Biochemist: The starting design is a nanobody against acyl-CoA thioester hydrolase.

The target sequence: MDEDPRGEITIQALAMPADTNANGDIFGGWLVSQMDLAAGILAKKISKGRAVTVAINSMSFLRPVHVGDLISCHVKLLKIGNTSMDIAVEVWTENLATGNKSCVTKGTFIFVAIDENGKSRKIQRQE

The nanobody sequence: EVQLVESGGGLVQPGGSLRLSCAASGFTFRILAEGWFRQAPGQEREFVALIRVSDGATDYSDSARGRFTISRDNAKNTVYLQMNSLKPEDTGVYFCAAITPRGPGSLLLDIYWGQGTQVTVSS

Predicted complex (target, then binder):
Amino acid sequence: MDEDPRGEITIQALAMPADTNANGDIFGGWLVSQMDLAAGILAKKISKGRAVTVAINSMSFLRPVHVGDLISCHVKLLKIGNTSMDIAVEVWTENLATGNKSCVTKGTFIFVAIDENGKSRKIQRQE
Amino acid sequence: EVQLVESGGGLVQPGGSLRLSCAASGFTFRILAEGWFRQAPGQEREFVALIRVSDGATDYSDSARGRFTISRDNAKNTVYLQMNSLKPEDTGVYFCAAITPRGPGSLLLDIYWGQGTQVTVSS
């Protein structure tokens, strides 16, 4: 069953050859780095300041990404605590030539808001 | 106002060569990458070659590697595809594509397509 992406689209990137493994598939580390960047953008917006990744949970690599695929990272806030944010990230591909879409990776990224000294900082609720 | 204009297609015998050009104009934001795709009758469009503008890194499909060369003239904002050792299976409409940021500072991308130029390899 194909579903629509969950969460706000944040990053799009074109899969490039330098990002492939020996079989021509996109290297998972590159993909995780895109996911972390996307989640960090949301974390910074919510916490109105610096935030850092402290954990990555529930990572699933569902399908390969091929050169020429357009990846899209979708982010959604799952939980917000005093200093922490649990952010769901989905990666979807669109084959540039055909337009076919599929979900290829999902993960949960835990961010903590920090101050200028790198210490955890309370997140202001209610804007 | 965004335009991608392909040229250089035509009829050629097997083993021959063609050079495709794609002139880009009207882009508000810097082009990040350009590429060539092709579509044969009754088939899906397929990737041929890609070039990243910032450093000139290139990639090719397996069918193109070794025979085709993508290049870019940054001053003319024009991308080329030199096609050598052409085969009947290379026949199709060749499309130029350009990838650019959707807006200032945006991490979202837009993809623009040209109208295509016909390449026919037949004896």

How does it sit?

Structural biologist: Numbering each chain sequentially, the binder's CDR3 residues 107 to 109 lie along the target strand from Ile9 to Ala13. CDR2 meets target Leu14 and loop residues Met16, Pro17 and Val67, while the framework covers the target loop from Leu96 to Thr98. These structures, and every verdict on whether binding rises, falls or holds, are computed rather than measured.

Biochemist: Binder Arg52, in CDR2, rests on target Met16, and binder Leu109 contacts target Gln12 and Ala13. With valine in place of Arg52 and tyrosine in place of Leu109, is the variant at least as good as the start?

Structural biologist: No, it is predicted to fall far short. No reliable pose emerges, and neither mutation can be blamed separately.

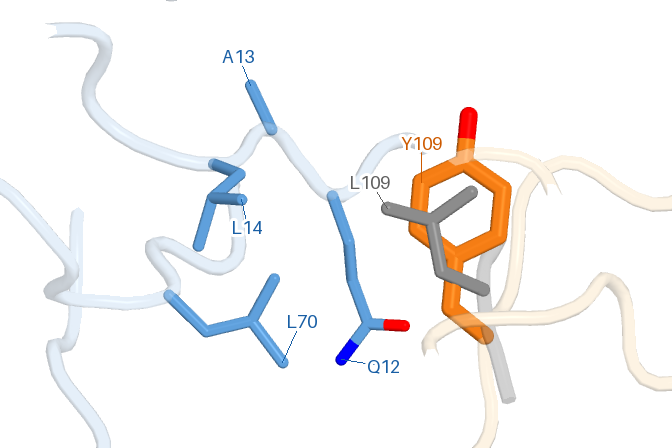
Tyrosine (orange) in place of binder Leu109 (gray), with target Gln12, Ala13, Leu14 and Leu70 (blue). Each close-up shows one of several predicted models, with close polar atoms joined by dashes; only those that persist from model to model count as bonds in the text.

Biochemist: Leu109 also hydrogen-bonds to target Gln12 through its backbone. Would asparagine in place of Leu109, alone, make the binder better?

Structural biologist: Probably not; the prediction looks far worse. The binder's placement is uncertain, but a polar amide may be a poor substitute for leucine's hydrophobic packing against the strand.

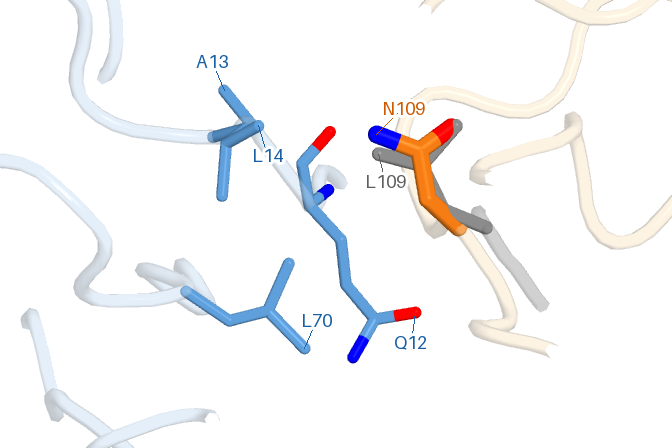
Asparagine in place of binder Leu109, overlaid on the earlier pose beside target Gln12, Ala13, Leu14 and Leu70.

Biochemist: I'm considering ordering leucine in place of Arg52, the binder residue against target Met16. Does it bind better or worse?

Structural biologist: Worse; predicted binding drops. Leucine seems a natural partner for methionine, so arginine's reach or charge may matter, though there is no dependable pose to check.

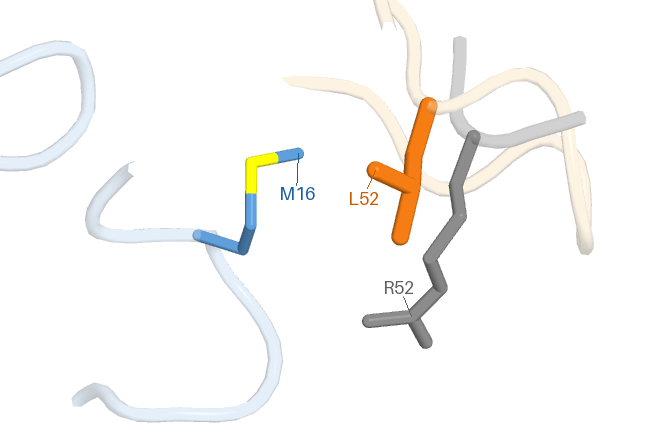
Leucine in place of binder Arg52, with target Met16.

Biochemist: Binder Arg102, in CDR3, grazes target Gln12. True or false: leucine in place of Arg102, plus phenylalanine in place of Arg52 beside target Met16, weakens the binder.

Structural biologist: True, it is predicted to become much weaker. With no trustworthy complex, contacts cannot explain the loss or apportion it.

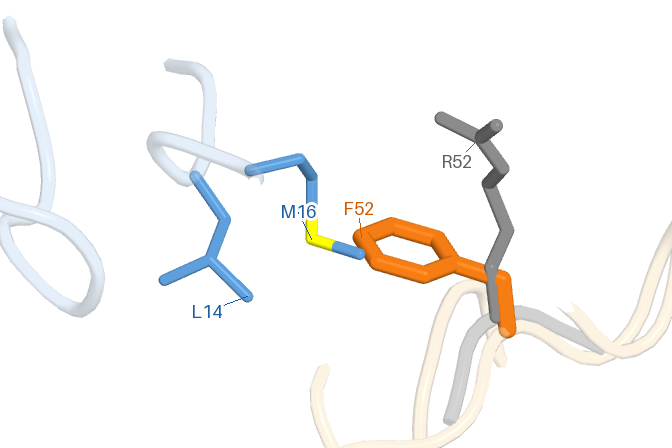
Phenylalanine in place of binder Arg52, overlaid on the earlier pose beside target Leu14 and Met16.

Biochemist: Binder Leu107 lies against target Ile11 and pairs backbone to backbone with target Gln12, which Leu109 also contacts. Is asparagine in place of both Leu107 and Leu109 harmful or helpful?

Structural biologist: Very harmful, by the prediction, and the pose is unresolved. The mutation at 109 already does badly alone, so this says little about 107.

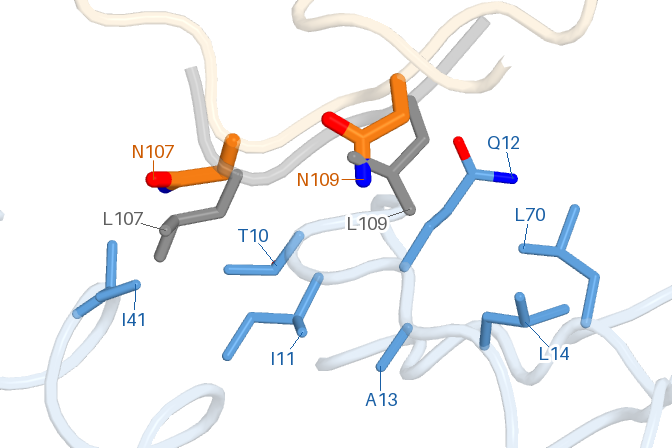
Asparagines in place of binder Leu107 and Leu109, overlaid on the earlier pose beside target Thr10 to Leu14, Ile41 and Leu70.

Biochemist: Binder Ala33, in CDR1, just reaches target Leu14, much as Arg102 does target Gln12. What happens with glycine in place of Ala33 and tyrosine in place of Arg102?

Structural biologist: Binding is expected to deteriorate sharply, with no convincing pose. Glycine might loosen CDR1, or tyrosine might fit poorly; the effects are inseparable here.

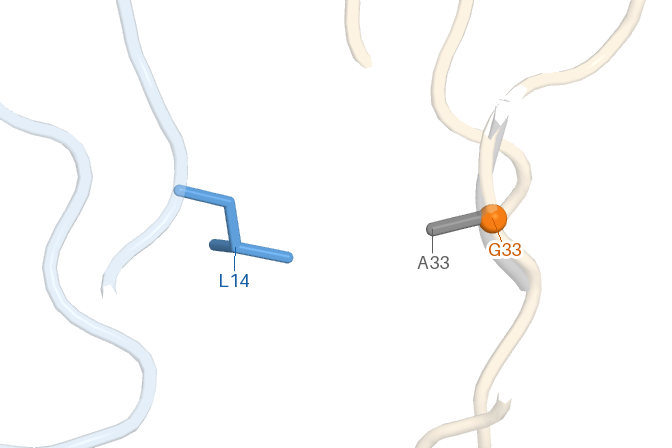
Glycine in place of binder Ala33, overlaid on the earlier pose beside target Leu14.

Biochemist: I need something at least as good as the running best, still the start. Does asparagine in place of Leu107 alone, beside target Ile11 and Gln12, clear that bar?

Structural biologist: Yes, it is predicted to surpass it, and becomes the running best. Asn107 keeps both the packing against target Ile11 and the backbone hydrogen bond with Gln12. A smaller polar residue may suit this strand edge, but the unchanged contacts don't explain the gain.

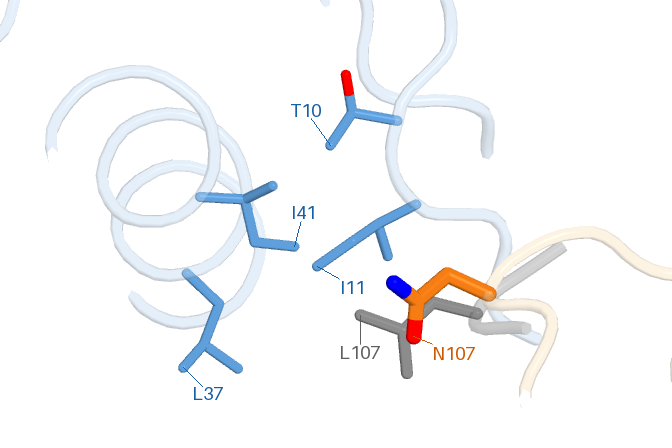
Asparagine in place of binder Leu107, with target Thr10, Ile11, Leu37 and Ile41.

Biochemist: With Asn107 carried forward, binder Ile99 in CDR3 only brushes target Leu14. Would tyrosine in place of Ile99 improve things?

Structural biologist: Probably not; computed binding looks far worse. The ring may be too bulky for that space, although no credible pose confirms it.

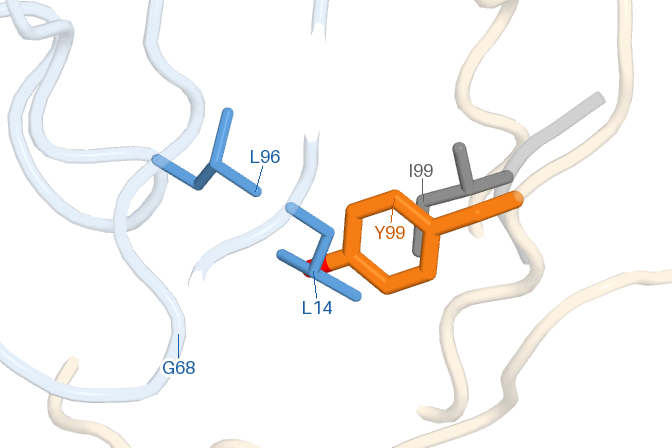
Tyrosine in place of binder Ile99, with target Leu14, Gly68 and Leu96.

Biochemist: Binder Ala57, in CDR2, skims target Met16, and Asn107 holds target Ile11 and Gln12. If I order serine in place of Ala57 with glycine in place of Asn107, is binding better or worse?

Structural biologist: Worse; predicted binding drops steeply, and the docking is uncertain. Glycine could sacrifice packing and make the paired backbone too flexible, but serine may contribute too.

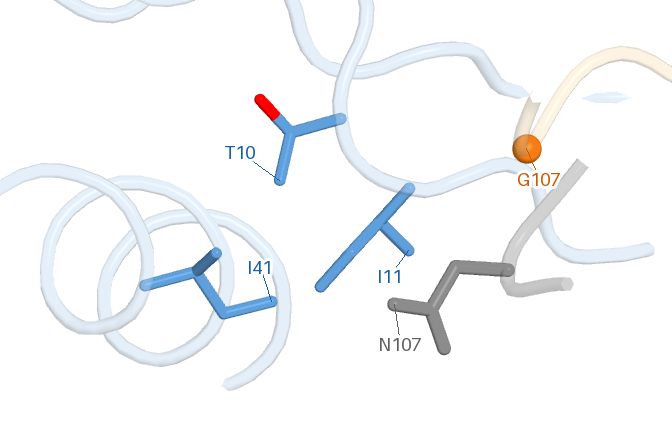
Glycine in place of binder Asn107, with target Thr10, Ile11 and Ile41.

Biochemist: Binder Leu108 now sits against target Ile9, Ile11 and Gln12. True or false: isoleucine in place of Leu108 makes a weaker binder.

Structural biologist: True, it is modelled as weaker. Isoleucine keeps target Ile9 and Gln12 and picks up Thr10, but loses Ile11. Branching closer to the backbone probably fits this surface less well, despite similar hydrophobicity.

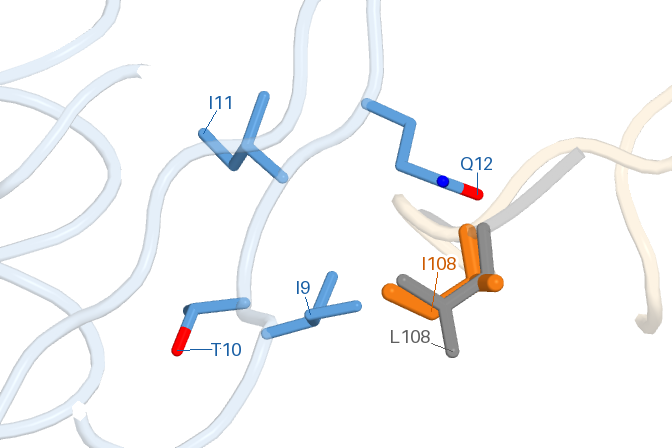
Isoleucine in place of binder Leu108, with target Ile9, Thr10, Ile11 and Gln12.

Biochemist: Take valine in place of Ala33, at the fringe of target Leu14, with tyrosine in place of Arg52, on target Met16. Harmful or helpful?

Structural biologist: Strongly harmful, the prediction suggests, leaving no pose worth interpreting. That fits the other losses on replacing Arg52, though valine's share is unknown.

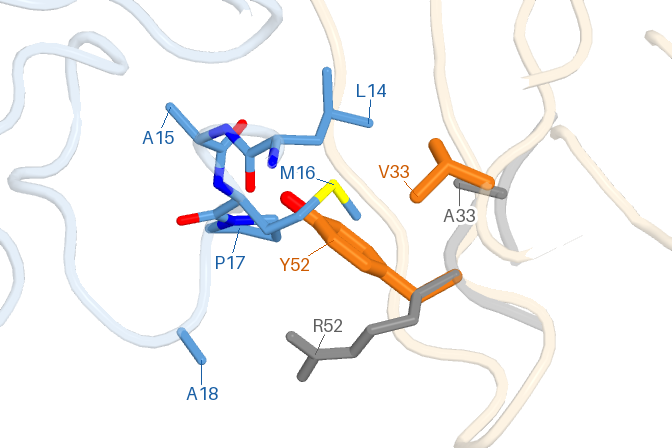
Valine in place of binder Ala33 and tyrosine in place of Arg52, overlaid on the earlier pose beside target Leu14 to Ala18.

Biochemist: In the running best, binder Leu109 touches target Leu70 as well as Gln12 and Ala13. What happens with serine in place of Leu109?

Structural biologist: Predicted binding deteriorates badly, and the binder has no clear placement. Serine could still offer the backbone hydrogen bond, so, as with asparagine, the missing hydrophobic side chain is the likely cause.

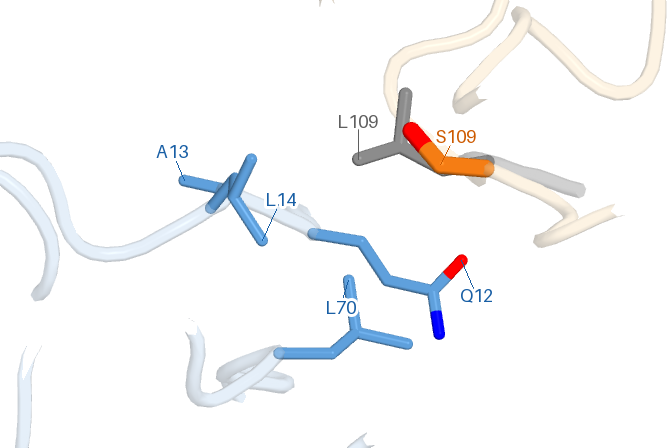
Serine in place of binder Leu109, overlaid on the earlier pose beside target Gln12, Ala13, Leu14 and Leu70.

Biochemist: Does proline in place of Asn107, where the binder meets target Ile11 and the Gln12 backbone, at least match the running best?

Structural biologist: No, it falls far short in the prediction. The pose is unreliable, but proline lacks an amide hydrogen and restricts backbone angles, either of which could disrupt strand pairing.

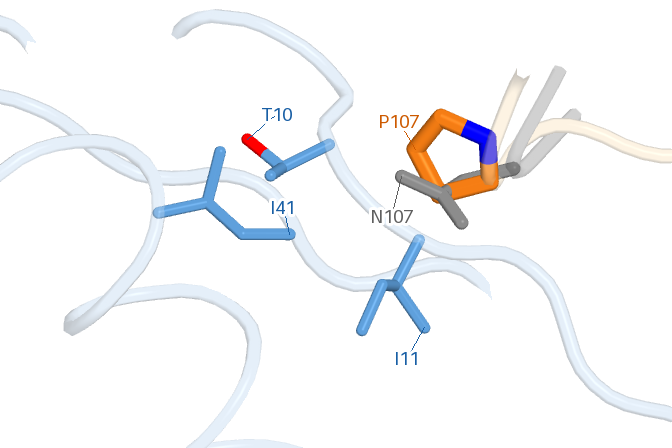
Proline in place of binder Asn107, with target Thr10, Ile11 and Ile41.

Biochemist: Would histidine in place of Ala33, which hardly contacts target Leu14, make the binder better?

Structural biologist: Probably, yes; predicted binding improves, and His33 joins Asn107 in the running best. It packs against target Leu14 and Met16, while binder Leu50 loses its Met16 contact. The ring plausibly fills space that alanine leaves empty.

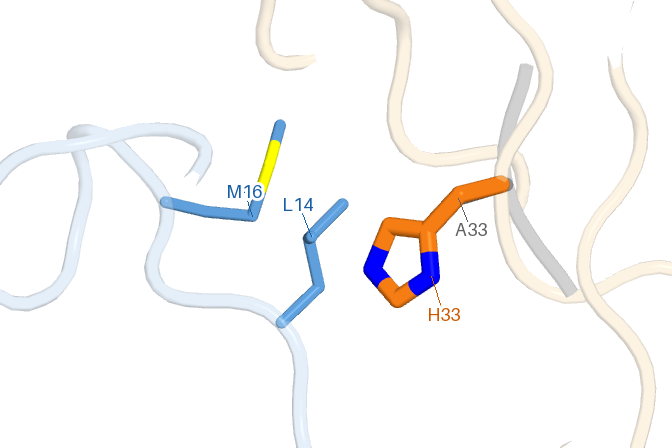
Histidine in place of binder Ala33, with target Leu14 and Met16.

Biochemist: Binder Arg52 now forms a salt bridge with target Asp19 besides touching Met16. Before I order serine in place of Arg52, does it bind better or worse?

Structural biologist: Much worse, as computed, with no settled pose. Short, neutral serine presumably supplies neither arginine's packing nor its charge attraction.

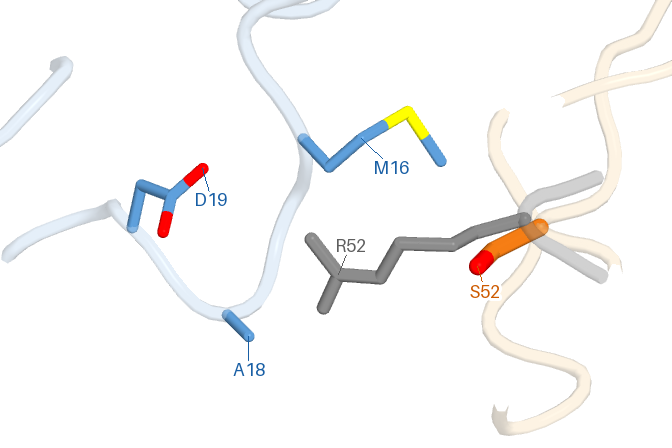
Serine in place of binder Arg52, overlaid on the earlier pose beside target Met16, Ala18 and Asp19.

Biochemist: Binder Asp59, in CDR2, contacts target Pro17 and Val67, while binder Ile111, in CDR3, now only grazes target Leu70 and Leu96. True or false: serine in place of Asp59 with histidine in place of Ile111 weakens binding.

Structural biologist: False, it is predicted to become stronger, and both mutations are kept. Ser59 retains target Pro17 but not Val67, and His111 rests against target Leu96. Binder Leu50 regains target Met16, and binder Leu109 regains target Leu70. Removing a charge beside nonpolar residues may help, as may the ring's packing, but neither mutation is tested alone.

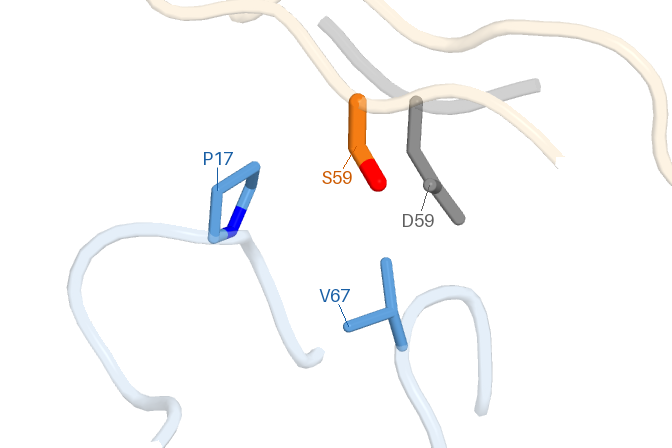
Serine in place of binder Asp59, with target Pro17 and Val67.

Biochemist: Which variant ranks highest overall?

Structural biologist: The one with His33, Ser59, Asn107 and His111. It is predicted to bind far better than the start, with a confidently modelled interface.

Its sequence: EVQLVESGGGLVQPGGSLRLSCAASGFTFRILHEGWFRQAPGQEREFVALIRVSDGATSYSDSARGRFTISRDNAKNTVYLQMNSLKPEDTGVYFCAAITPRGPGSNLLDHYWGQGTQVTVSS

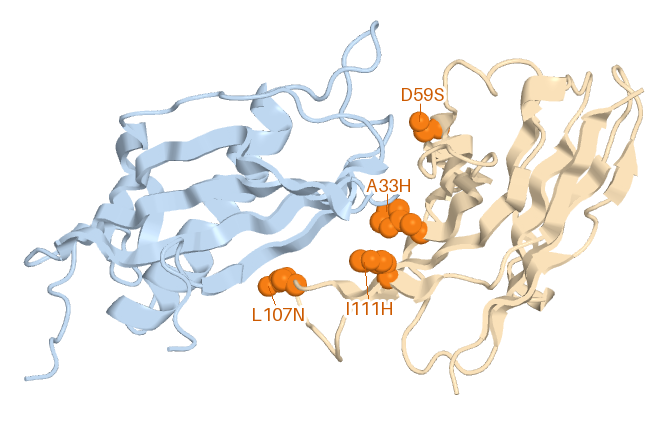
The whole final complex, with the target pale blue, the binder pale orange and side chains that differ from the start as orange spheres.

Biochemist: So what does this target want from a binder?

Structural biologist: The predictions favor a CDR3 that follows the target strand and hydrogen-bonds through its backbone to Gln12. On the binder, that means asparagine over leucine at 107, and leucines at 108 and 109 for hydrophobic fit. Around target Leu14 and Met16, they favor a histidine ring at binder position 33 and long, charged arginine at 52, although its salt bridge is not a constant feature. Small, neutral Ser59 and aromatic His111 are favored as a pair.

Binder Leu50 and Ile99 add packing against target Leu14, and binder Arg102 hydrogen-bonds to target Gln12 in the final model. Framework Phe37, Glu44, Arg45 and Trp113 cover target Leu96 to Thr98, though no variant tests them.

In the binder, the predictions argue against proline at 107, isoleucine at 108, small polar residues at 109, tyrosine at 99, and leucine or serine at 52. Glycine at 107, tyrosine at 109 and aromatic residues at 52 are also suspect, but appear only alongside other mutations.